The target, a TonB C-terminal domain-containing protein from Lysobacter (possibly a single domain of it): MKTLLLCSTLLACNAAIAAPDFDARITAAKAAVATRPGFIYDTAMVPAIHHALVPCVPKGNDPARGGDFVLVADVDRSGRASNIDVRPASPLARCFARTFAALTLRPPPLVPGQARYPVVVEMLTKP

The starting binder, a 121-residue nanobody: EVQLVESGGGLVQPGGSLRLSCAASGSIFSIYTMAWYRQAPGKGRELVAGIASSGSTYYADSVKGRFTISRDNAKNTLYLQMNSLRPEDTAVYYCAFVLRVRIGQPPPQYWGQGTLVTVSS

Predicted structure:
Amino acid sequence: MKTLLLCSTLLACNAAIAAPDFDARITAAKAAVATRPGFIYDTAMVPAIHHALVPCVPKGNDPARGGDFVLVADVDRSGRASNIDVRPASPLARCFARTFAALTLRPPPLVPGQARYPVVVEMLTKP
Amino acid sequence: EVQLVESGGGLVQPGGSLRLSCAASGSIFSIYTMAWYRQAPGKGRELVAGIASSGSTYYADSVKGRFTISRDNAKNTLYLQMNSLRPEDTAVYYCAFVLRVRIGQPPPQYWGQGTLVTVSS
């Protein structure tokens, strides 16, 4: 059995489906920020991001130990986040995903026919 | 500590040009966004132009085609070239930098002191 056909093709099909979904969401969110309303919305989100991160860093712990991560989410008209995914899914990233999910964000700049607005949060934990 | 200092404001006739600069000093590590805002007397502060972390640029509709935002990363300096100035462009212009969120740091938003632009005949 050629490893390429049996495992690689099936894993590549499954991995390609899963991987483009996360990377495709990053691309879509970056395109949304590339508009004037998206730039304003993304910039205005920074205080909420900071607020959501604070409870995820226990006192006395090294905050850099968690490492960098990326969060993607969809935000609806009411400012509620859904379909949240983080990579890598460290304990810090999973905590932030929960506190981020609990936020009520500003209504995003949806265009006609758009029900959900893609967002990306790139978290840098090192100096 | 990041400090932002604007310069290049002044009095100019309608149709004239000015170039604003915003020099950033201190430990600037990871800039997320940079922008120019303005505040006319008795009005709220509004976005004039911005640069995202991707390098994409944005403009208020009222300034498109007349203003150009740019940056010099080597000098940590933000620019606003303002052409075809109109009396309604009269305002105090502020630069703003937003750094990427860092664990254990205060909210990473910094403002300059502002520079006055007056467009009057």
């Amino acid at each position: 059995m050629k490893t390429l056909l049996l495992c690689s093709t099936l894993l590549a099909c499954n991995a390609a489906i899963a991987a483009p979904d996360f990377d495709a969401r990053i691309t879509a969110a970056k395109a949304a920020v590339a508009t004037r309303p998206g730039f304003i919305y993304d910039t205005a989100m920074v205080p909420a991001i900071h607020h959501a991160l604070v409870p995820c860093v226990p006192k006395g712990n090294d905050p850099a130990r968690g490492g960098d991560f990326v969060l993607v989410a969809d935000v609806d008209r009411s400012g509620r986040a859904s379909n949240i995914d983080v990579r890598p899914a460290s304990p810090l990233a999973r905590c932030f995903a929960r506190t981020f999910a609990a936020l009520t964000l500003r209504p995003p700049p949806l265009v006609p026919g758009q029900a959900r607005y893609p967002v990306v949060v790139e978290m840098l934990t090192k100096p | 500590e990041v400090q932002l200092v604007e310069s290049g404001g002044g009095l100019v006739q309608p149709g004239g040009s000015l170039r604003l600069s915003c020099a950033a000093s201190g430990s600037i590590f990871s800039i997320y966004t940079m922008a120019w805002y303005r505040q006319a007397p008795g009005k709220g502060r509004e976005l004039v132009a911005g640069i995202a972390s991707s390098g994409s640029t944005y403009y208020a509709d009222s300034v498109k085609g007349r203003f150009t935002i740019s940056r010099d990363n080597a000098k940590n300096t933000l620019y606003l070239q303002m052409n075809s100035l109109r009396p309604e462009d009269t305002a105090v212009y502020y630069c703003a930098f937003v750094l990427r969120v860092r664990i254990g740091q205060p909210p990473p938003q910094y403002w300059g002191q502002g520079t006055l632009v007056t467009v009057s005949s």

The site lay mostly along a helical face of the target. With each chain numbered sequentially rather than by an antibody scheme, target Phe39 sat among binder Thr33, Ala35, Leu47 and Tyr58, and target Asp42 hydrogen-bonded to binder Tyr32. The binder's third complementarity-determining loop, CDR3, ran across target Val46 and His50 toward Pro63. All structures and binding effects described here came from predicted complexes and their scoring, not from measurement.

The first mutant, S53T in CDR2, was predicted to bind worse than the starting design, which remained the baseline. Binder Ser53 had no consistent partner on the target, and with threonine the complex could not be modelled reliably. The contacts did not explain the loss.

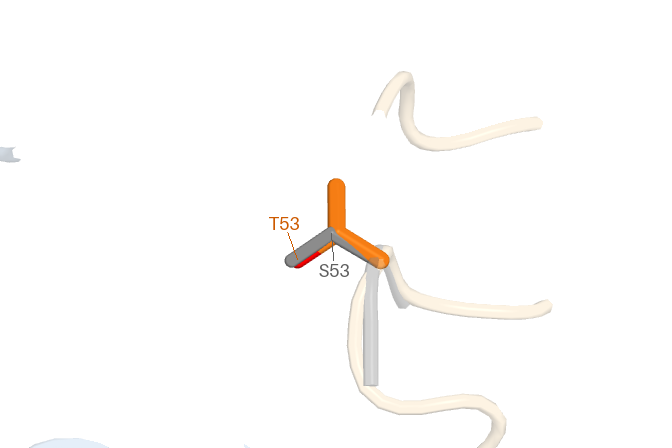
S53T overlaid on the earlier pose, with the old side chain gray and the new one orange; target residues, blue in close-ups, were too distant to draw. These views use one predicted model apiece and draw its polar contacts as dashes; the discussion ignores those that don't recur across predictions.

S30R, in CDR1, was expected to help and entered the baseline. Binder Ser30 had only grazed target Leu124, whereas arginine hydrogen-bonded to the backbone of target Leu124 and Lys126, probably because its long side chain brought donors within reach. Elsewhere, binder Thr33 gained packing against target Thr43, and binder Ser56 against target Val33. In exchange, binder Tyr32 lost its bond to target Asp42, and binder Arg100 and Val101 stopped packing against target Leu124 and His50, respectively.

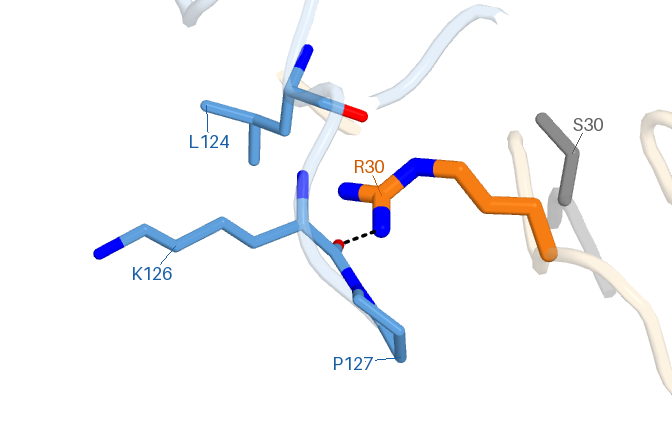
S30R with target Leu124, Lys126 and Pro127, the old binder overlaid on the new pose.

The mutant A52G/G104Y/Q105D was expected to be a far stronger binder and became the baseline. In CDR2, Ala52 had rested against target Phe39, while glycine only brushed target Val33, Phe39 and Asp42. In CDR3, Gly104 had scarcely reached target His50, but tyrosine lay against target Val54 and hydrogen-bonded to the backbone of target Pro58. Binder Asp105 kept the bond that glutamine had made to target His50, a main-chain interaction needing no particular side chain. Relief of crowding and added aromatic surface were both plausible benefits, though this mutant could not separate them.

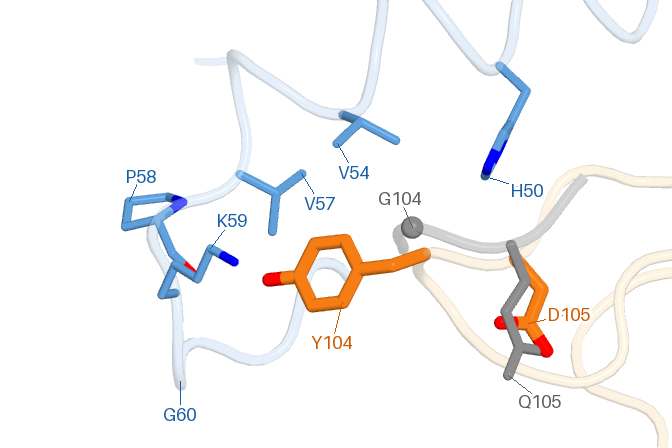
G104Y/Q105D with target His50, Val54 and Val57 through Gly60.

G50Y/S54R/Y58E, all in CDR2, was predicted to be very harmful and was dropped. In the baseline, binder Gly50 skimmed target Phe39, binder Ser54 leaned on target Glu122, and binder Tyr58 covered target Ala34, Thr35, Arg36 and Phe39. The mutant had no dependable pose. Added bulk near Phe39 or loss of the broad ring at position 58 might have been responsible, but neither was tested alone.

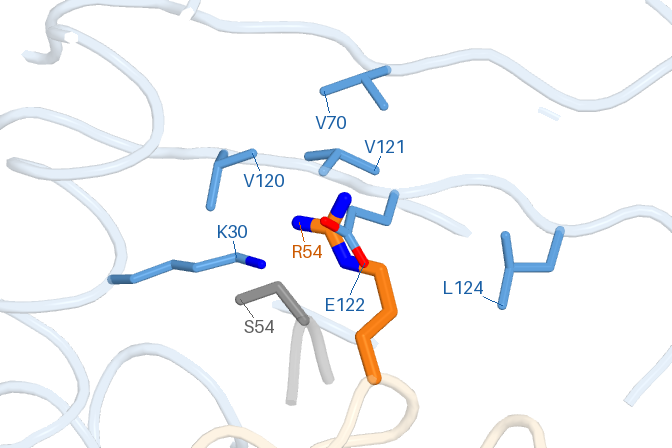
S54R overlaid on the earlier pose, with target residues including Lys30, Val120 and Glu122.

G52Y, also in CDR2, was far inferior by the score and was rejected. The light contacts of binder Gly52 with target Val33, Phe39 and Asp42 gave way to an uncertain placement of the whole nanobody, suggesting that there was no room for a ring.

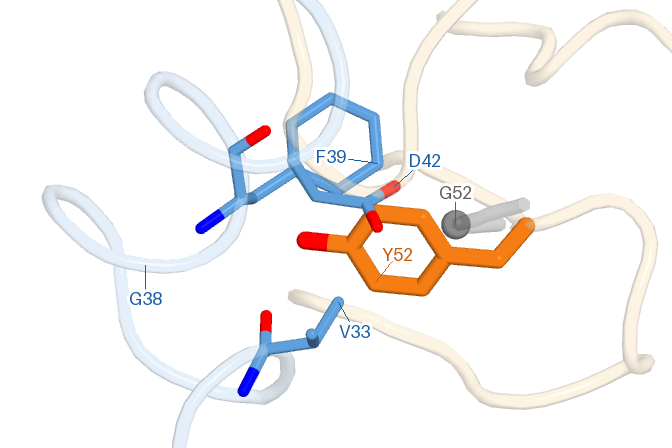
G52Y overlaid on the earlier pose, with target Val33, Gly38, Phe39 and Asp42.

M34F/Y58L was predicted to bind much worse, so the baseline stood. Met34 in CDR1 had made only glancing contact with target Phe39, while Tyr58 in CDR2 had spanned target Ala34 to Arg36 as well as Phe39. No trustworthy complex emerged. Leucine may have been too small to replace that flat ring, or phenylalanine may have disturbed the nanobody's own packing.

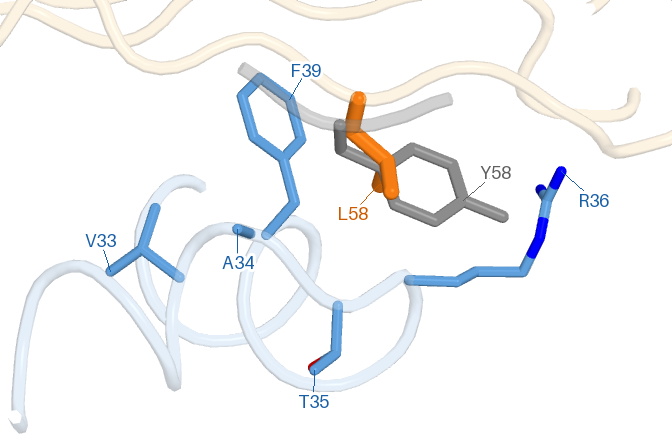
Y58L with target Val33 through Arg36 and Phe39.

S56E/Y58W/Y104H was expected to hurt greatly and was not kept. Ser56 in CDR2 had nestled against target Lys30 and Val33 and hydrogen-bonded to the Lys30 backbone, a close approach suited to a short hydroxyl side chain. Binder Tyr58 had covered the patch around target Phe39, and Tyr104 in CDR3 had engaged target Val54 and Pro58. With three contact points altered and no reliable pose, the loss could not be assigned to one substitution.

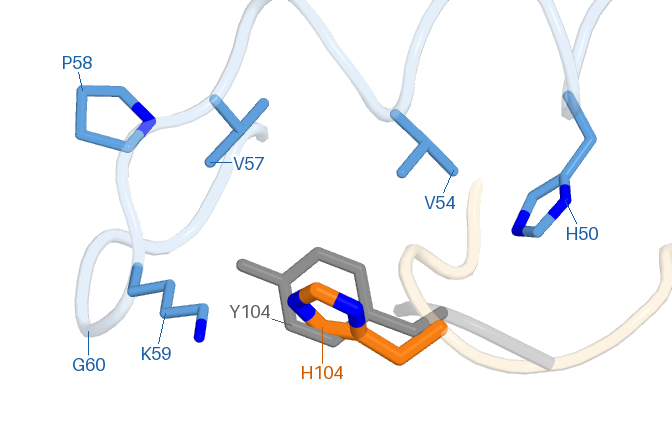
Y104H with target His50, Val54 and Val57 through Gly60.

The CDR2 mutant G52F was expected to be a far weaker binder and was discarded. Glycine had fitted beside target Val33, Phe39 and Asp42, but phenylalanine left the binding mode unresolved. The similar result with tyrosine pointed to bulk as the problem, since omitting the hydroxyl did not rescue it.

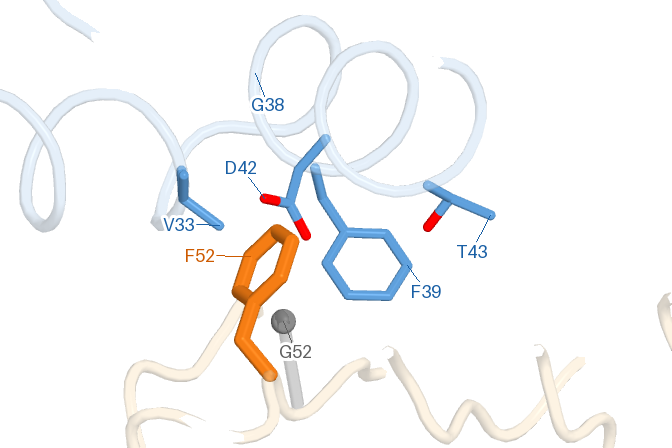
G52F overlaid on the earlier pose, with target Val33, Gly38, Phe39, Asp42 and Thr43.

G52E was predicted to be strongly harmful, and glycine stayed. Its slight contacts were again replaced by an uncertain pose. Repulsion from target Asp42 may have contributed, but crowding would account for glutamate and the two uncharged rings alike.

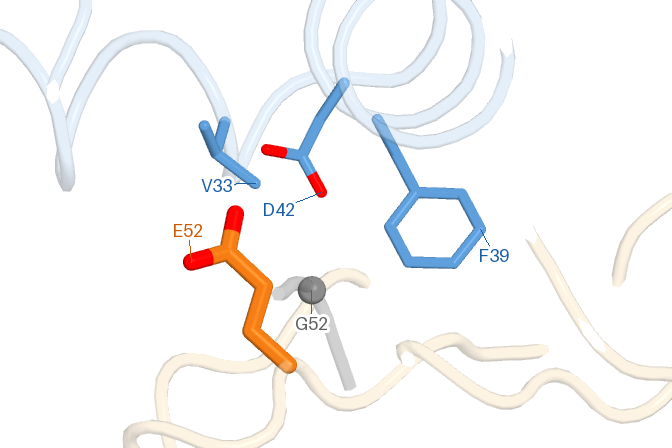
G52E overlaid on the earlier pose, with target Val33, Phe39 and Asp42.

F29Y/S53V/Y104R was inferior by the score and was set aside. In CDR1, Tyr29 lay against target Pro63 just as phenylalanine had. In CDR2, the baseline's Ser53 by now bonded to target Asp42 through both backbone and side chain; valine kept the backbone bond but could offer only packing in place of the hydroxyl's bond. In CDR3, Arg104 lost tyrosine's bond to target Pro58, bonded instead to target His50 and the backbone of Val54 and Val57, and rested against Val54 and Lys59. The missing hydroxyl, or a positive charge beside target Lys59, may have outweighed the new bonds.

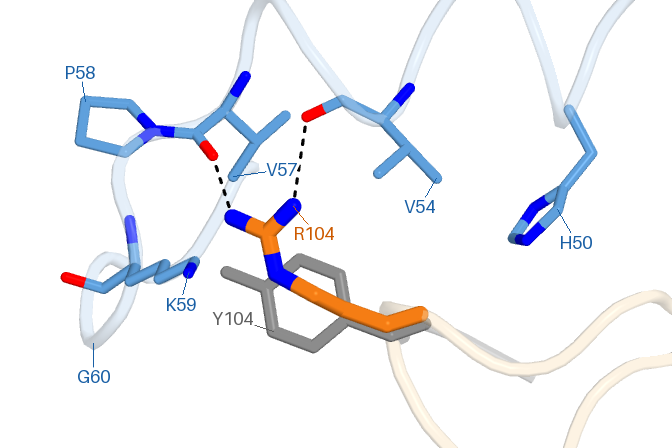
Y104R with target His50, Val54 and Val57 through Gly60.

T57L, in CDR2, was predicted to be helpful and was carried forward. Threonine and leucine both made only marginal contact with target Ala34, and binder Tyr104 even lost its bond to the backbone of target Pro58. The contacts gave no reason for the gain.

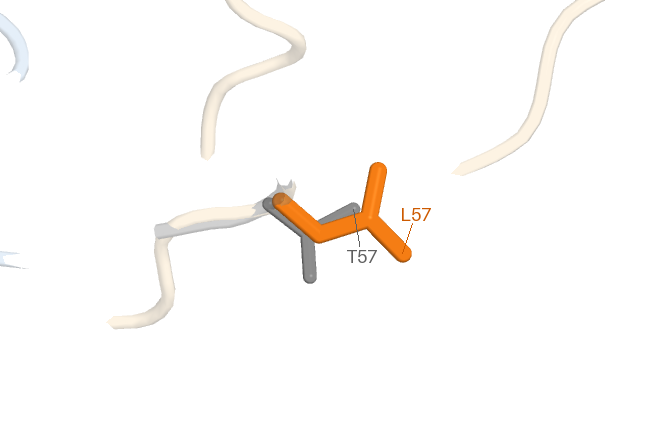
T57L, with no target residue near enough to be drawn.

G52A, which restored the original CDR2 residue, was predicted to bind far worse and was not adopted. Alanine pressed against target Phe39 where glycine had only brushed it, while binder Ser54 lost its packing against target Glu122 and binder Pro107 against target Pro47. Even one methyl group seemed enough to shift the fit. This reversion isolated position 52 and suggested that A52G had contributed to the earlier triple mutant's gain.

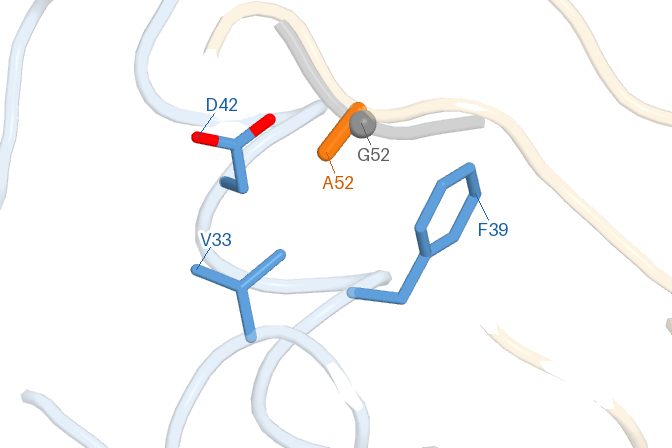
G52A with target Val33, Phe39 and Asp42.

S53T, made this time on the current baseline, was predicted to be harmless but no improvement, so serine remained in CDR2. Threonine preserved both hydrogen bonds to target Asp42, as its hydroxyl allowed, and added packing against that residue; binder Pro107 lost its packing against target Pro47. Since the same substitution had scored worse in the starting design, its effect evidently depended on the surrounding sequence.

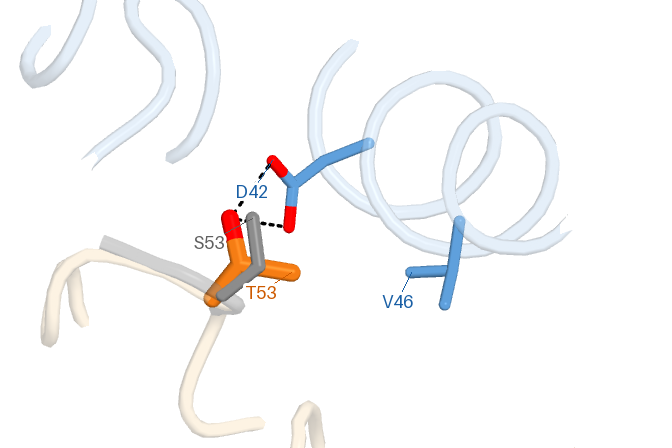
S53T with target Asp42 and Val46.

Y32P/G50P was expected to hurt severely and was rejected. Tyr32 in CDR1 had lain against target Val46, and Gly50 in CDR2 had just reached target Phe39. The mutant could not be placed with confidence. Proline restricts the backbone and removes an amide hydrogen, so either substitution could have distorted the binding surface.

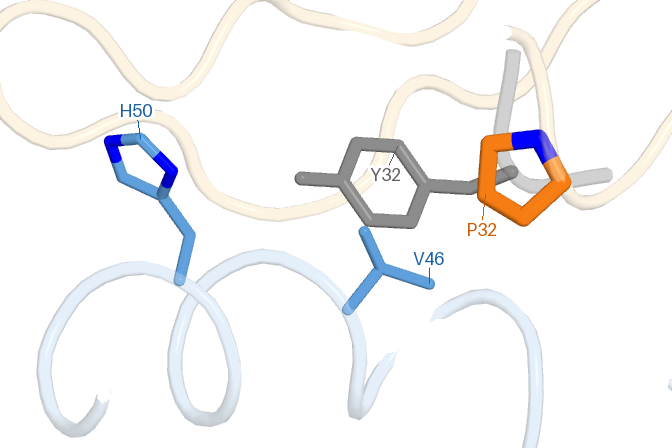
Y32P overlaid on the earlier pose, with target Val46 and His50.

The mutant S54D/D105N was far inferior by the score, leaving the baseline unchanged. Ser54 in CDR2 had sat against target Glu122, and the backbone of Asp105 in CDR3 had bonded to target His50. No credible pose was found for the mutant. Placing aspartate beside target Glu122 probably created repulsion, although removing the charge at binder position 105 could also have mattered.

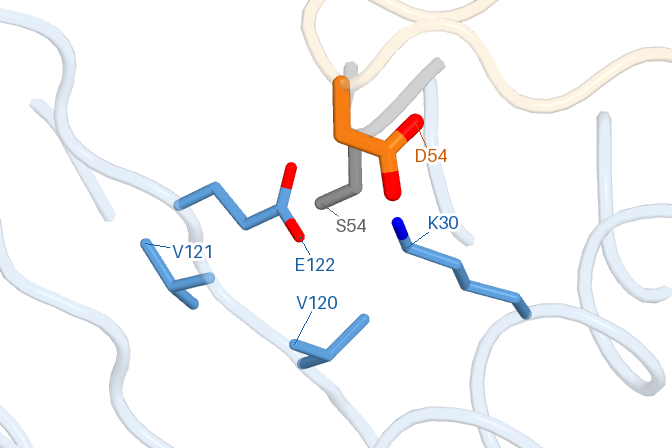
S54D overlaid on the earlier pose, with target Lys30 and Val120 through Glu122.

F29Y/R100Q was predicted to bind better and became the baseline. In CDR1, Tyr29 kept phenylalanine's contact with target Pro63 and added packing and a hydrogen bond to target Asp62, a natural partner for a phenolic hydroxyl. In CDR3, Gln100 retained arginine's hydrogen bond to target His50 without packing against it. Elsewhere, the backbone of binder Ser54 bonded to target Lys30, and binder Tyr104 regained its bond to target Pro58. Neither substitution could take sole credit, especially as Tyr29 had not bonded to Asp62 in the earlier mutant that carried it.

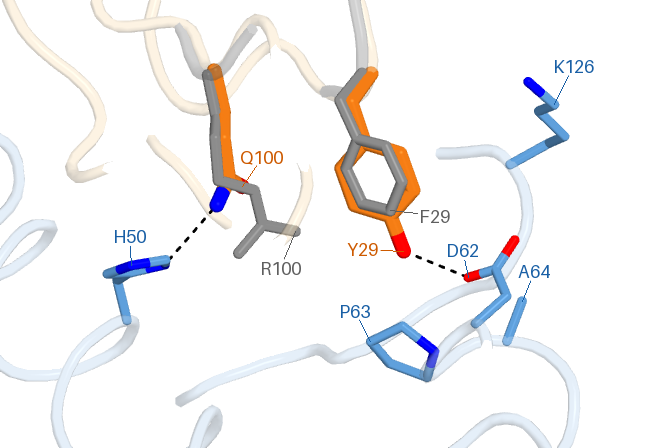
F29Y/R100Q with target His50, Asp62, Pro63, Ala64 and Lys126.

Y32N, in CDR1, was about equal by the score, and tyrosine was retained. Asparagine met target Val46 as tyrosine had, and binder Tyr104 gained a backbone hydrogen bond to target His50. The ring at binder position 32 therefore seemed dispensable, making its loss an unlikely explanation for the Y32P/G50P result.

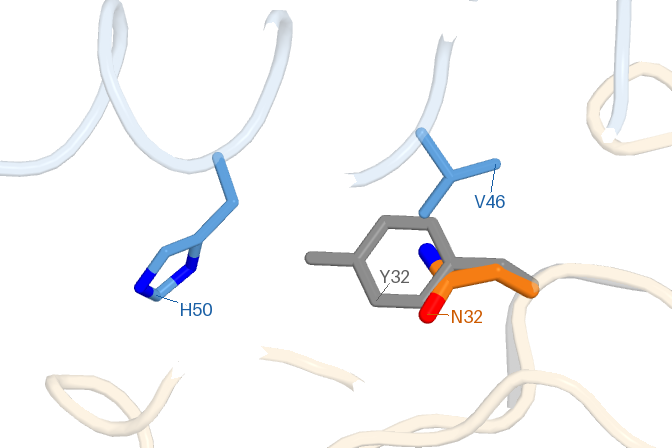
Y32N with target Val46 and His50.

The best design overall carried F29Y/S30R/A52G/T57L/R100Q/G104Y/Q105D. It had a confidently modelled interface and was expected to be a far stronger binder than the starting nanobody.

Its sequence: EVQLVESGGGLVQPGGSLRLSCAASGSIYRIYTMAWYRQAPGKGRELVAGIGSSGSLYYADSVKGRFTISRDNAKNTLYLQMNSLRPEDTAVYYCAFVLQVRIYDPPPQYWGQGTLVTVSS

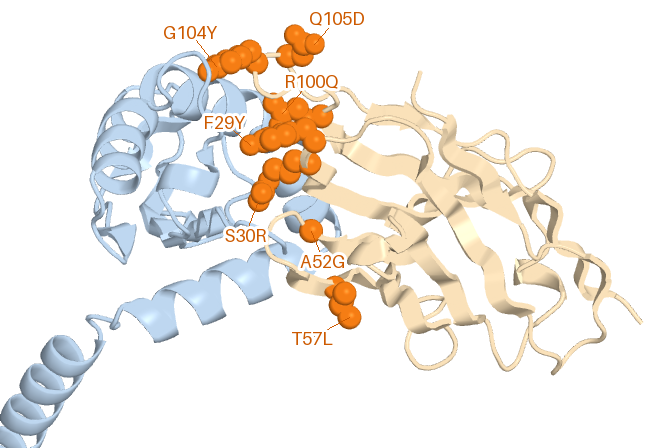
The whole final complex, with the target pale blue, the binder pale orange and side chains that differ from the start as orange spheres.

Taken together, the predictions favored a binder that fitted closely around target Phe39. The clearest preference was for glycine at binder position 52, where every replacement tried, even alanine, was heavily penalized. Binder Ala35, Leu47 and Tyr58 supplied the nonpolar surface around Phe39; every mutant lacking Tyr58 fared badly, though each carried other substitutions. Small hydroxyl side chains suited binder positions 53, 54 and 56, which faced target Asp42, Glu122 and Lys30, respectively. Leucine was preferred to threonine at binder position 57 for no evident reason.

Around that core, the predictions favored side chains able to reach the target's hydrogen-bonding groups. Binder Arg30, which bonded to the backbone of target Leu124, was supported by a single substitution. Support came only in combination for binder Tyr29 at target Asp62 and Pro63, binder Tyr104 at target Val54 and the backbone of Pro58 and Gly60, and binder Gln100 and the Asp105 backbone at target His50. The predictions argued most firmly against added bulk at binder position 52 and, less certainly, against proline at 32 or 50, a large ring at 50, loss of the hydroxyl at 53, and charged residues at 54, 56 or 58.